The starting design is a nanobody modeled against a DUF2018 family protein from Campylobacter, and it sits on a largely helical surface using all three of its CDR loops. All structures and binding effects described here are computed, and none has been tested by experiment.

Target sequence: MDLLDEMLNHSPKEKFLQMLKHANSGAVERVMENFIKEHIALNELLESKGVDEEEIELYKMEKDYLLEERMNDYFIELTAKILGHGE

Starting nanobody, numbered sequentially rather than by an antibody scheme: QVQLVESGGGLVQPGGSLRLSCAASGSISSMYVIGWYRQAPGEQRESVASMIVFDLISYADSVKGRFTISRDNAKNTVALQMNSLKPEDTAVYYCHANVPRGGRWIDYWGQGTQVTVSS

Computed backbone of the complex, before any changes:
Amino acid sequence: MDLLDEMLNHSPKEKFLQMLKHANSGAVERVMENFIKEHIALNELLESKGVDEEEIELYKMEKDYLLEERMNDYFIELTAKILGHGE
Amino acid sequence: QVQLVESGGGLVQPGGSLRLSCAASGSISSMYVIGWYRQAPGEQRESVASMIVFDLISYADSVKGRFTISRDNAKNTVALQMNSLKPEDTAVYYCHANVPRGGRWIDYWGQGTQVTVSS
């Protein structure tokens, strides 16, 4: 049962990347477009409040260990969204 | 919250066939893995056949060529066709799903269905 064990023991990032190899392209497109729009909206709102790209980069450097830990949650959620493709 | 319900177990003679079915309350297409495990008395639960995202399929060596896993998206079911059954296939068979949800991987299990291969 090497394939099943391998797939179940992969990291969240590895599972996400394996899923992407064969994912429905429409589902991937819709999920990624929403993610990008959210990114743009967040940056514009932050800029309007006086937080610019330099401040964001400093935060990323300062909290790198936390962001690395939280990336797993995001890979799992992106996998869930693409597999469900909502619709 | 996913519920899995097995059916199709029973008593069969060696060399016979059975078809197990697993009905799922959640969409099977949203599951990273869905498949079958079995457990014989006094043994640990073992994987039998699994359908991994986008129809990648894995079988235990002991069942290759005899068992076939398939799914029916319209009925939202997964089936295990078991041919050329042997006494060593006697076990409780469980439907299993591994699902990404809420930033976690969650395992769901059915209640199990008994398969007995005996003359």
């Amino acid at each position: 049962m090497d394939l099943l064990d391998e797939m179940l023991n992969h990291s969240p990032k590895e599972k996400f990347l394996q899923m992407l190899k064969h994912a429905n392209s429409g589902a991937v497109e819709r999920v990624m477009e929403n993610f990008i729009k959210e990114h743009i909206a967040l940056n514009e709102l932050l800029e309007s409040k006086g937080v610019d790209e330099e401040e964001i980069e400093l935060y990323k450097m300062e909290k790198d260990y936390l962001l690395e830990e939280r990336m797993n949650d995001y890979f799992i959620e992106l996998t869930a969204k693409i597999l469900g493709h909502g619709e | 919250q996913v519920q899995l319900v097995e059916s199709g177990g029973g008593l069969v003679q060696p060399g016979g066939s059975l078809r197990l079915s697993c009905a799922a309350s959640g969409s099977i297409s949203s599951m990273y893995v869905i498949g079958w495990y079995r457990q014989a008395p006094g043994e640990q639960r073992e994987s039998v056949a699994s359908m991994i995202v986008f129809d990648l399929i894995s079988y235990a060596d002991s069942v290759k060529g005899r068992f076939t896993i398939s799914r029916d998206n319209a009925k939202n079911t997964v089936a295990l066709q078991m041919n050329s059954l042997k006494p060593e296939d006697t076990a409780v068979y469980y439907c299993h799903a591994n699902v990404p949800r809420g930033g976690r991987w969650i395992d769901y299990w059915g209640q199990g269905t008994q398969v007995t291969v005996s003359s």

The binder's Val33, Ser50 and Ile52 gather around target Leu4, with Ile52 also reaching Leu3 and Met7, while framework Ser47 meets target Met1. In CDR1, Tyr32 lies against target Met7 and Lys15 and hydrogen-bonds to the Lys15 backbone. Phe54 of CDR2 covers target Met19, His22, Ala23 and Leu83. In CDR3, Asn98 touches target Leu8, Pro100 rests on Thr79, Ala80 and Leu83, the Gly103 backbone hydrogen-bonds to Glu77, and Trp105 spans Lys15 and Ile76. This design is the first running best.

The first variant combines S58T and P100I, and predicted affinity is essentially unchanged. Thr58, like the serine before it, only grazes the target. Ile100 keeps target Thr79 and Ala80 but exchanges Leu83 for Ile76, which binder Trp105 no longer touches. Nonpolar contacts seem to be redistributed without net gain, and the starting design is retained.

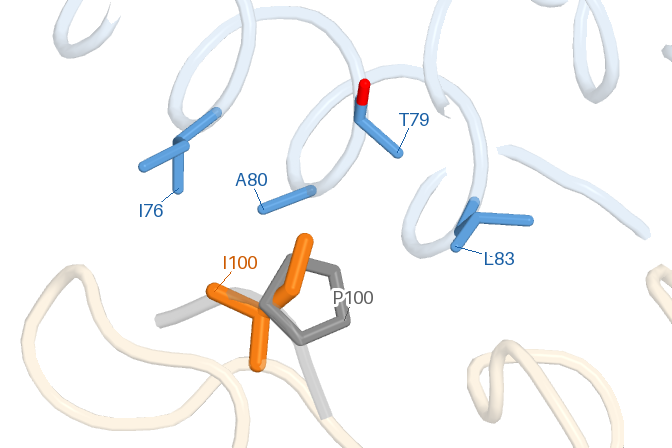
P100I beside target Ile76, Thr79, Ala80 and Leu83, with the old side chain in gray, the new one in orange and target residues in blue. In every panel, a dashed line is a polar contact in that particular model; the discussion ignores those that don't recur across predictions.

The replacement I57L has no appreciable predicted effect. Both isomers merely brush target Leu3, so moving the branch point alters little at the interface.

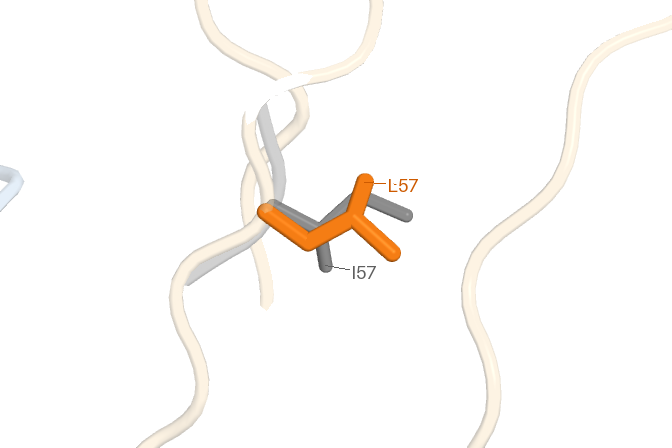
I57L, with no target residue near enough to be drawn.

With I57T, predicted binding again holds level. The smaller, polar threonine makes the same faint contact with target Leu3, suggesting that the interface depends little on this side chain. Ile57 stays.

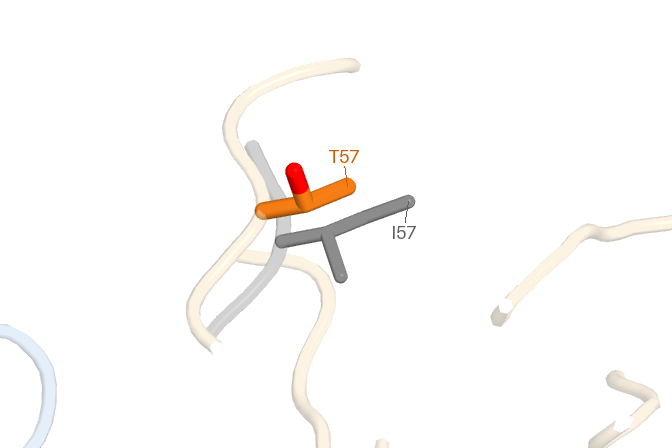
I57T, where no target residue lies close enough to appear.

The replacement G103A in CDR3 is predicted to improve binding. Gly103 offered only a backbone hydrogen bond to target Glu77, whereas Ala103 packs against both Asp73 and Glu77, and the neighboring binder Gly102 now forms a backbone-to-backbone hydrogen bond with Glu77. The added methyl group probably fits against the helix while limiting the loop's flexibility. This variant becomes the running best.

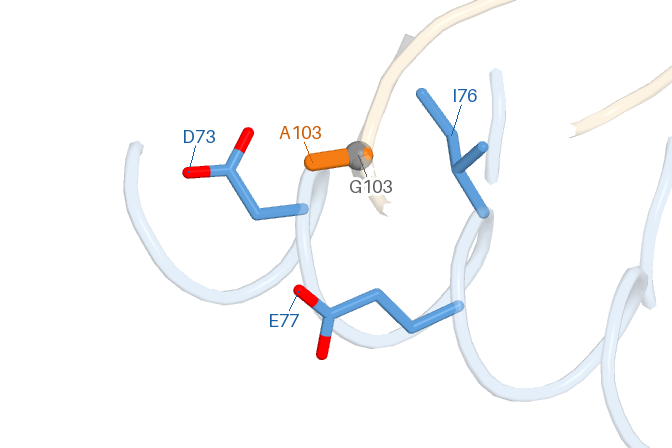
G103A alongside target Asp73, Ile76 and Glu77.

For Y32L with L56I, the predicted effect is strongly negative, and no reliable complex emerges. Leucine lacks both the ring that Tyr32 laid against target Lys15 and a side-chain group able to hydrogen-bond to its backbone. Leu56 had only skimmed target Gln18, so the tyrosine is the likelier loss, although the pair does not separate the two. Neither replacement is kept.

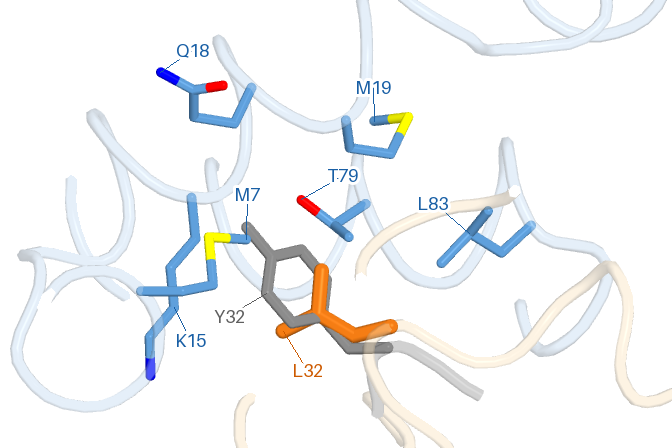
Y32L among target Met7, Lys15, Gln18, Met19, Thr79 and Leu83.

Pairing P100V with G102Q is predicted to impair binding severely, leaving the binder's position uncertain. Pro100 had rested on target Thr79, Ala80 and Leu83, and Gly102 had bonded to the Glu77 backbone. Since isoleucine was accommodated at position 100, a glutamine crowding this close backbone approach is a plausible cause, though unproven. The pair is discarded.

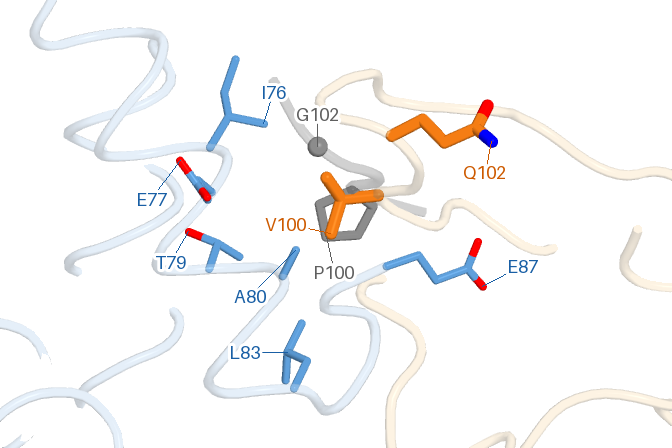
P100V and G102Q near target Ile76, Glu77, Thr79, Ala80 and Leu83.

A variant carrying P100Q and W105D is a far poorer predicted binder and is also dropped. It yields no dependable pose, but the chemistry suggests a reason: two nonpolar side chains that covered target Lys15, Ile76, Thr79, Ala80 and Leu83 give way to an amide and a carboxylate, both costly to remove from water.

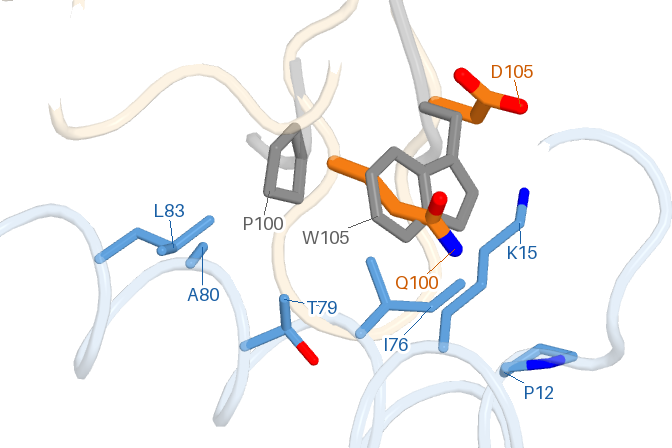
P100Q and W105D overlaid on the earlier design's pose, near target Lys15, Ile76, Thr79, Ala80 and Leu83.

With S58R and P100S, predicted affinity falls. Ser58, which in the running best hydrogen-bonds to target Asp2 and touches Leu3, becomes an arginine that forms a salt bridge with Asp2. Ser100, however, only grazes target Ile76 and Ala80, and CDR3 loses both the Gly102 hydrogen bond and the contact of Ala103 with target Asp73. The salt bridge and some new packing on target Leu8 and His22 apparently cannot offset a loosened CDR3. The G103A design remains the running best.

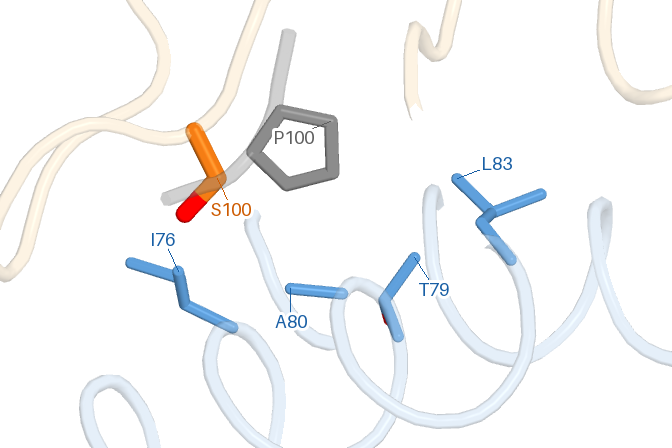
P100S facing target Ile76, Thr79, Ala80 and Leu83.

On its own, S58D is neutral for predicted binding and is not adopted. Asp58 gives up the hydrogen bond to target Asp2 and lies against Met1 and Leu3, which suggests that this bond at the target's N-terminus contributes little.

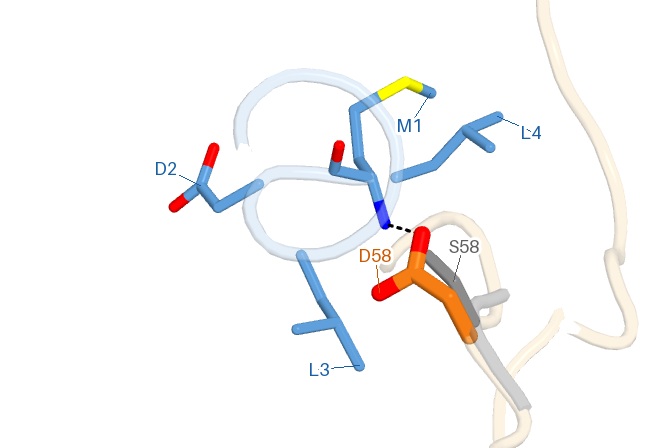
S58D next to target Met1, Asp2, Leu3 and Leu4.

Together, Y32F and I52S are predicted to diminish binding sharply, with no trustworthy pose. Phenylalanine keeps the ring of Tyr32 but lacks a hydroxyl for bonding to the target's Lys15 backbone. Serine removes most of the nonpolar bulk that Ile52 set against target Leu3, Leu4 and Met7. Either loss could be responsible, and both original residues stay.

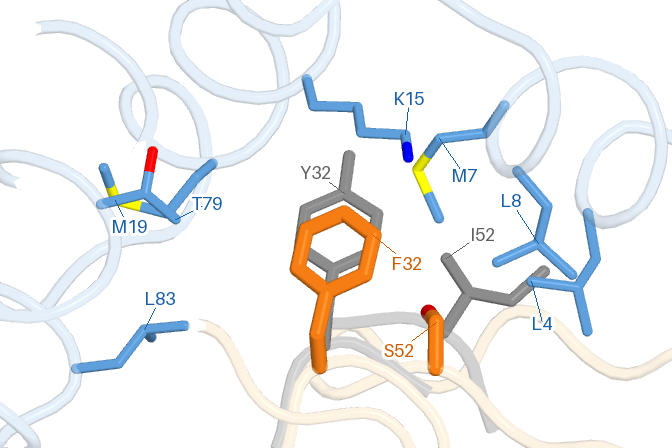
Y32F and I52S with target Leu4, Met7, Leu8, Lys15 and Met19.

The predicted effect of I52R with F54L is heavily negative, and again the binder cannot be placed with confidence. Arginine brings a long, charged side chain to the hydrophobic patch that Ile52 occupied, while leucine replaces the ring that covered target Met19, His22, Ala23 and Leu83. Burying a charge is a likely penalty, but it is not tested separately. The running best stands.

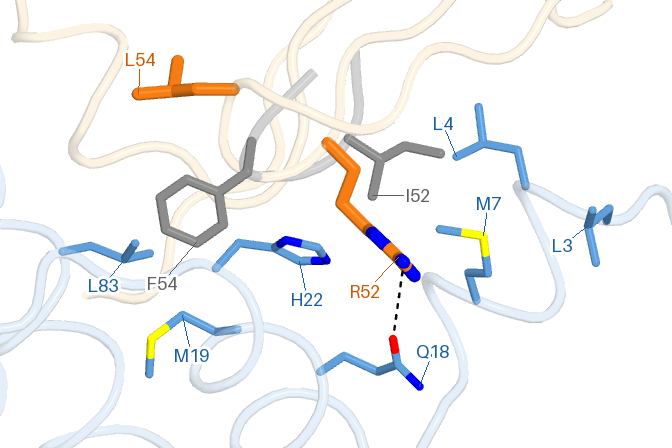
I52R and F54L near target Leu3, Leu4, Met7, Met19, His22 and Leu83.

Combining V53L and F54V gives a better predicted binder. Val53 touched only target Met19, whereas the longer Leu53 reaches Gln18, Met19 and His22. Val54 makes no persistent contact, so the packing on this helix effectively moves one position along CDR2. Binder Leu56 also gains target His22, and Trp105 gains Thr79. The phenylalanine is thus dispensable in this setting, perhaps because its removal makes room for Leu53. Both replacements join G103A in the running best.

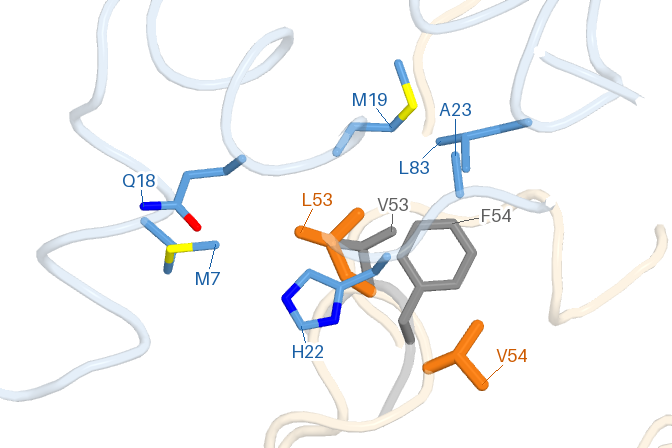
V53L and F54V beside target Gln18, Met19, His22, Ala23 and Leu83.

With L56I and N98Y, predicted affinity rises. Ile56 keeps the leucine's contact with target His22 and adds Leu3, linking two helical segments. Tyr98 meets target Leu8 as Asn98 did, but its ring presumably suits a leucine better than a polar amide does. Binder Trp105 loses target Thr79. The gain cannot be assigned to either replacement, and both are carried forward. That Ile56 is accepted here also points to Y32L as the source of the earlier pair's decline.

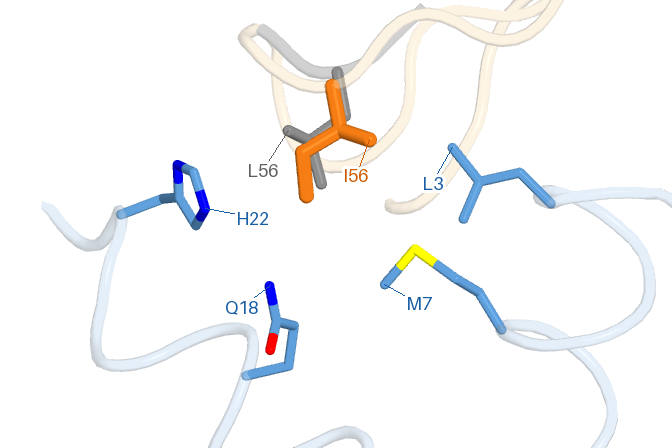
L56I with target Leu3, Met7, Gln18 and His22.

The pair S27K and P100A leaves predicted binding about where it was. Lys27 reaches target Glu87, where the serine had no lasting contact, while Ala100 keeps Thr79 and Ala80 but loses Leu83. Binder Tyr98 and Trp105 pick up target Lys15 and Thr79, respectively. Small gains and losses may cancel, and the running best is unchanged.

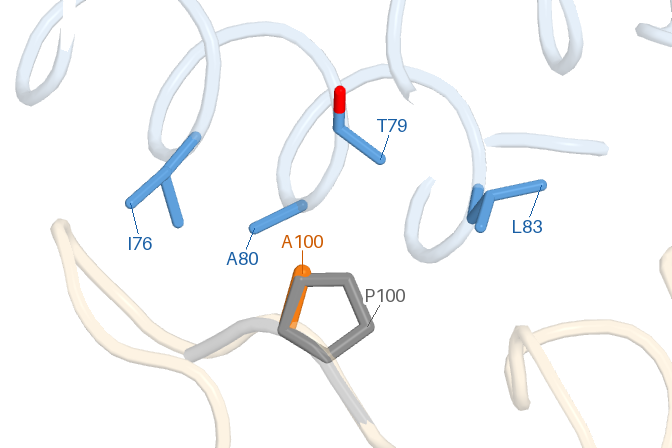
P100A against target Ile76, Thr79, Ala80 and Leu83.

Introducing S58D with W105F makes little predicted difference. Ser58 now only skims the target, and Asp58 packs against target Leu3 at the price of approaching the like-charged Asp2. Phe105 preserves the tryptophan's contacts with target Lys15 and Ile76, so a smaller aromatic ring appears sufficient. Neither replacement is taken up.

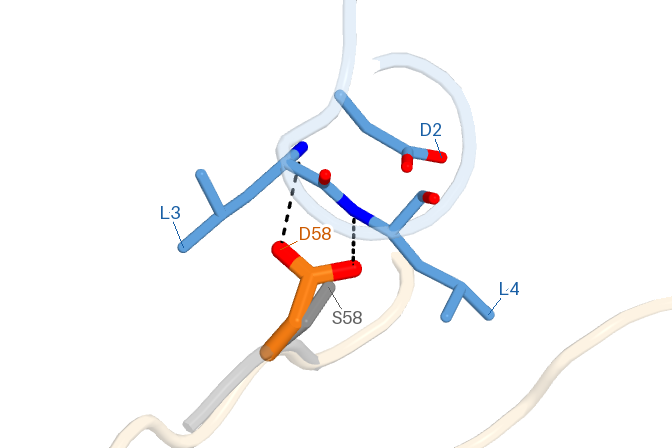
S58D near target Asp2, Leu3 and Leu4.

For S58N with P100K, predicted affinity falls steeply and no credible pose is found. Position 58 is peripheral and has accepted threonine and aspartate, so suspicion rests on Lys100, which puts a long, charged chain where proline fitted against target Thr79, Ala80 and Leu83. The variant is set aside.

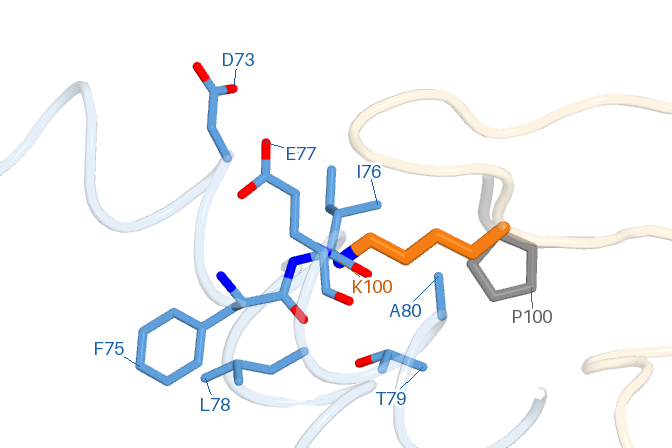
P100K superimposed on the earlier design's pose, near target Ile76, Glu77, Thr79 and Ala80.

In CDR1, S27K with S29Y is predicted to bind about as well as the running best, which is retained. Neither new side chain holds a steady contact, and the faint touch of Ser29 on target Leu83 disappears. Binder Ser30 and Val99 gain contacts with target His85, and Trp105 with Thr79, without evident benefit.

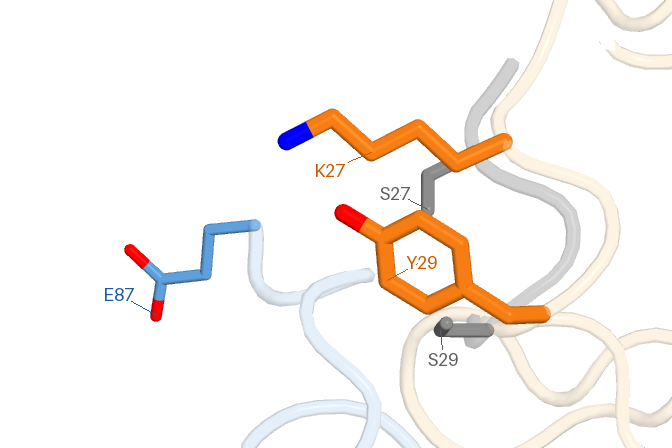
S29Y and S27K with target Glu87.

The combination of S29P and Y32V is predicted to impair binding greatly, gives no reliable pose and is rejected. Ser29 scarcely met the target, although proline could distort CDR1. Valine cannot reproduce the packing of Tyr32 on target Lys15, Thr79 and Leu83, or its hydrogen bond to the Lys15 backbone. Every variant lacking this tyrosine has fared similarly, though each carries a second replacement.

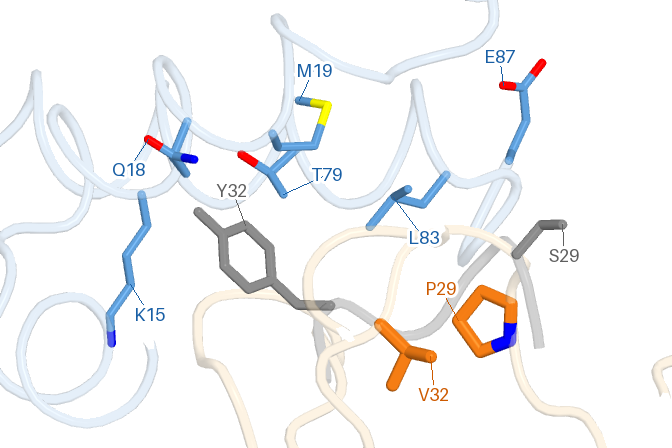
Y32V and S29P near target Lys15, Gln18, Met19, Thr79, Leu83 and Glu87.

The best design overall carries V53L, F54V, L56I, N98Y and G103A. It is a far better predicted binder than the starting design, and its modeled interface is of moderate confidence.

Final sequence: QVQLVESGGGLVQPGGSLRLSCAASGSISSMYVIGWYRQAPGEQRESVASMILVDIISYADSVKGRFTISRDNAKNTVALQMNSLKPEDTAVYYCHAYVPRGARWIDYWGQGTQVTVSS

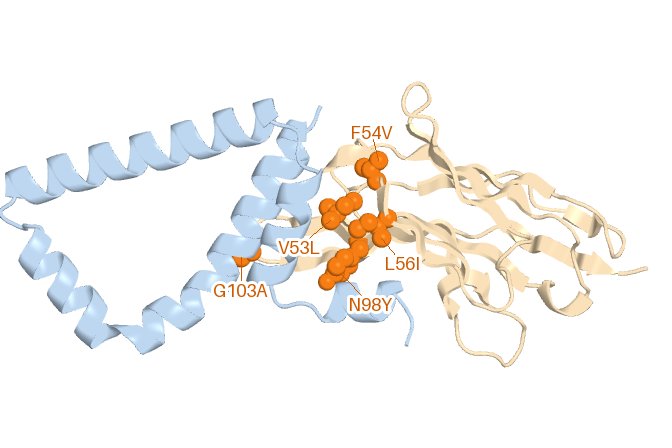
The final complex, with the target in pale blue, the binder in pale orange and the side chains that differ from the start as orange spheres.

For this target, the predictions favor close, mostly nonpolar packing across its helices, supported by hydrogen bonds to its backbone. Tyrosine is preferred at binder position 32, where it bonds to target Lys15 and reaches Thr79 and Leu83. The target's Leu3, Leu4, Met7 and Leu8 are served by Val33, Ser50, Ile52, Ile56 and Tyr98, with hydrophobic bulk at position 52 appearing especially important. Leu53, paired with the small Val54, covers target Gln18, Met19 and His22. Along the target helix from Asp73 to Leu83, the models favor proline or another nonpolar residue at binder position 100, glycine at 102, alanine at 103 and an aromatic ring at 105.

The changes to avoid, inferred from paired replacements, are loss of Tyr32, polar or charged side chains at positions 52 and 100, a carboxylate at 105 and perhaps added bulk at 102. The replacements tried at the peripheral binder positions 27, 29, 57 and 58 bring no predicted gain, even in variants that reach the target's charged Asp2 or Glu87.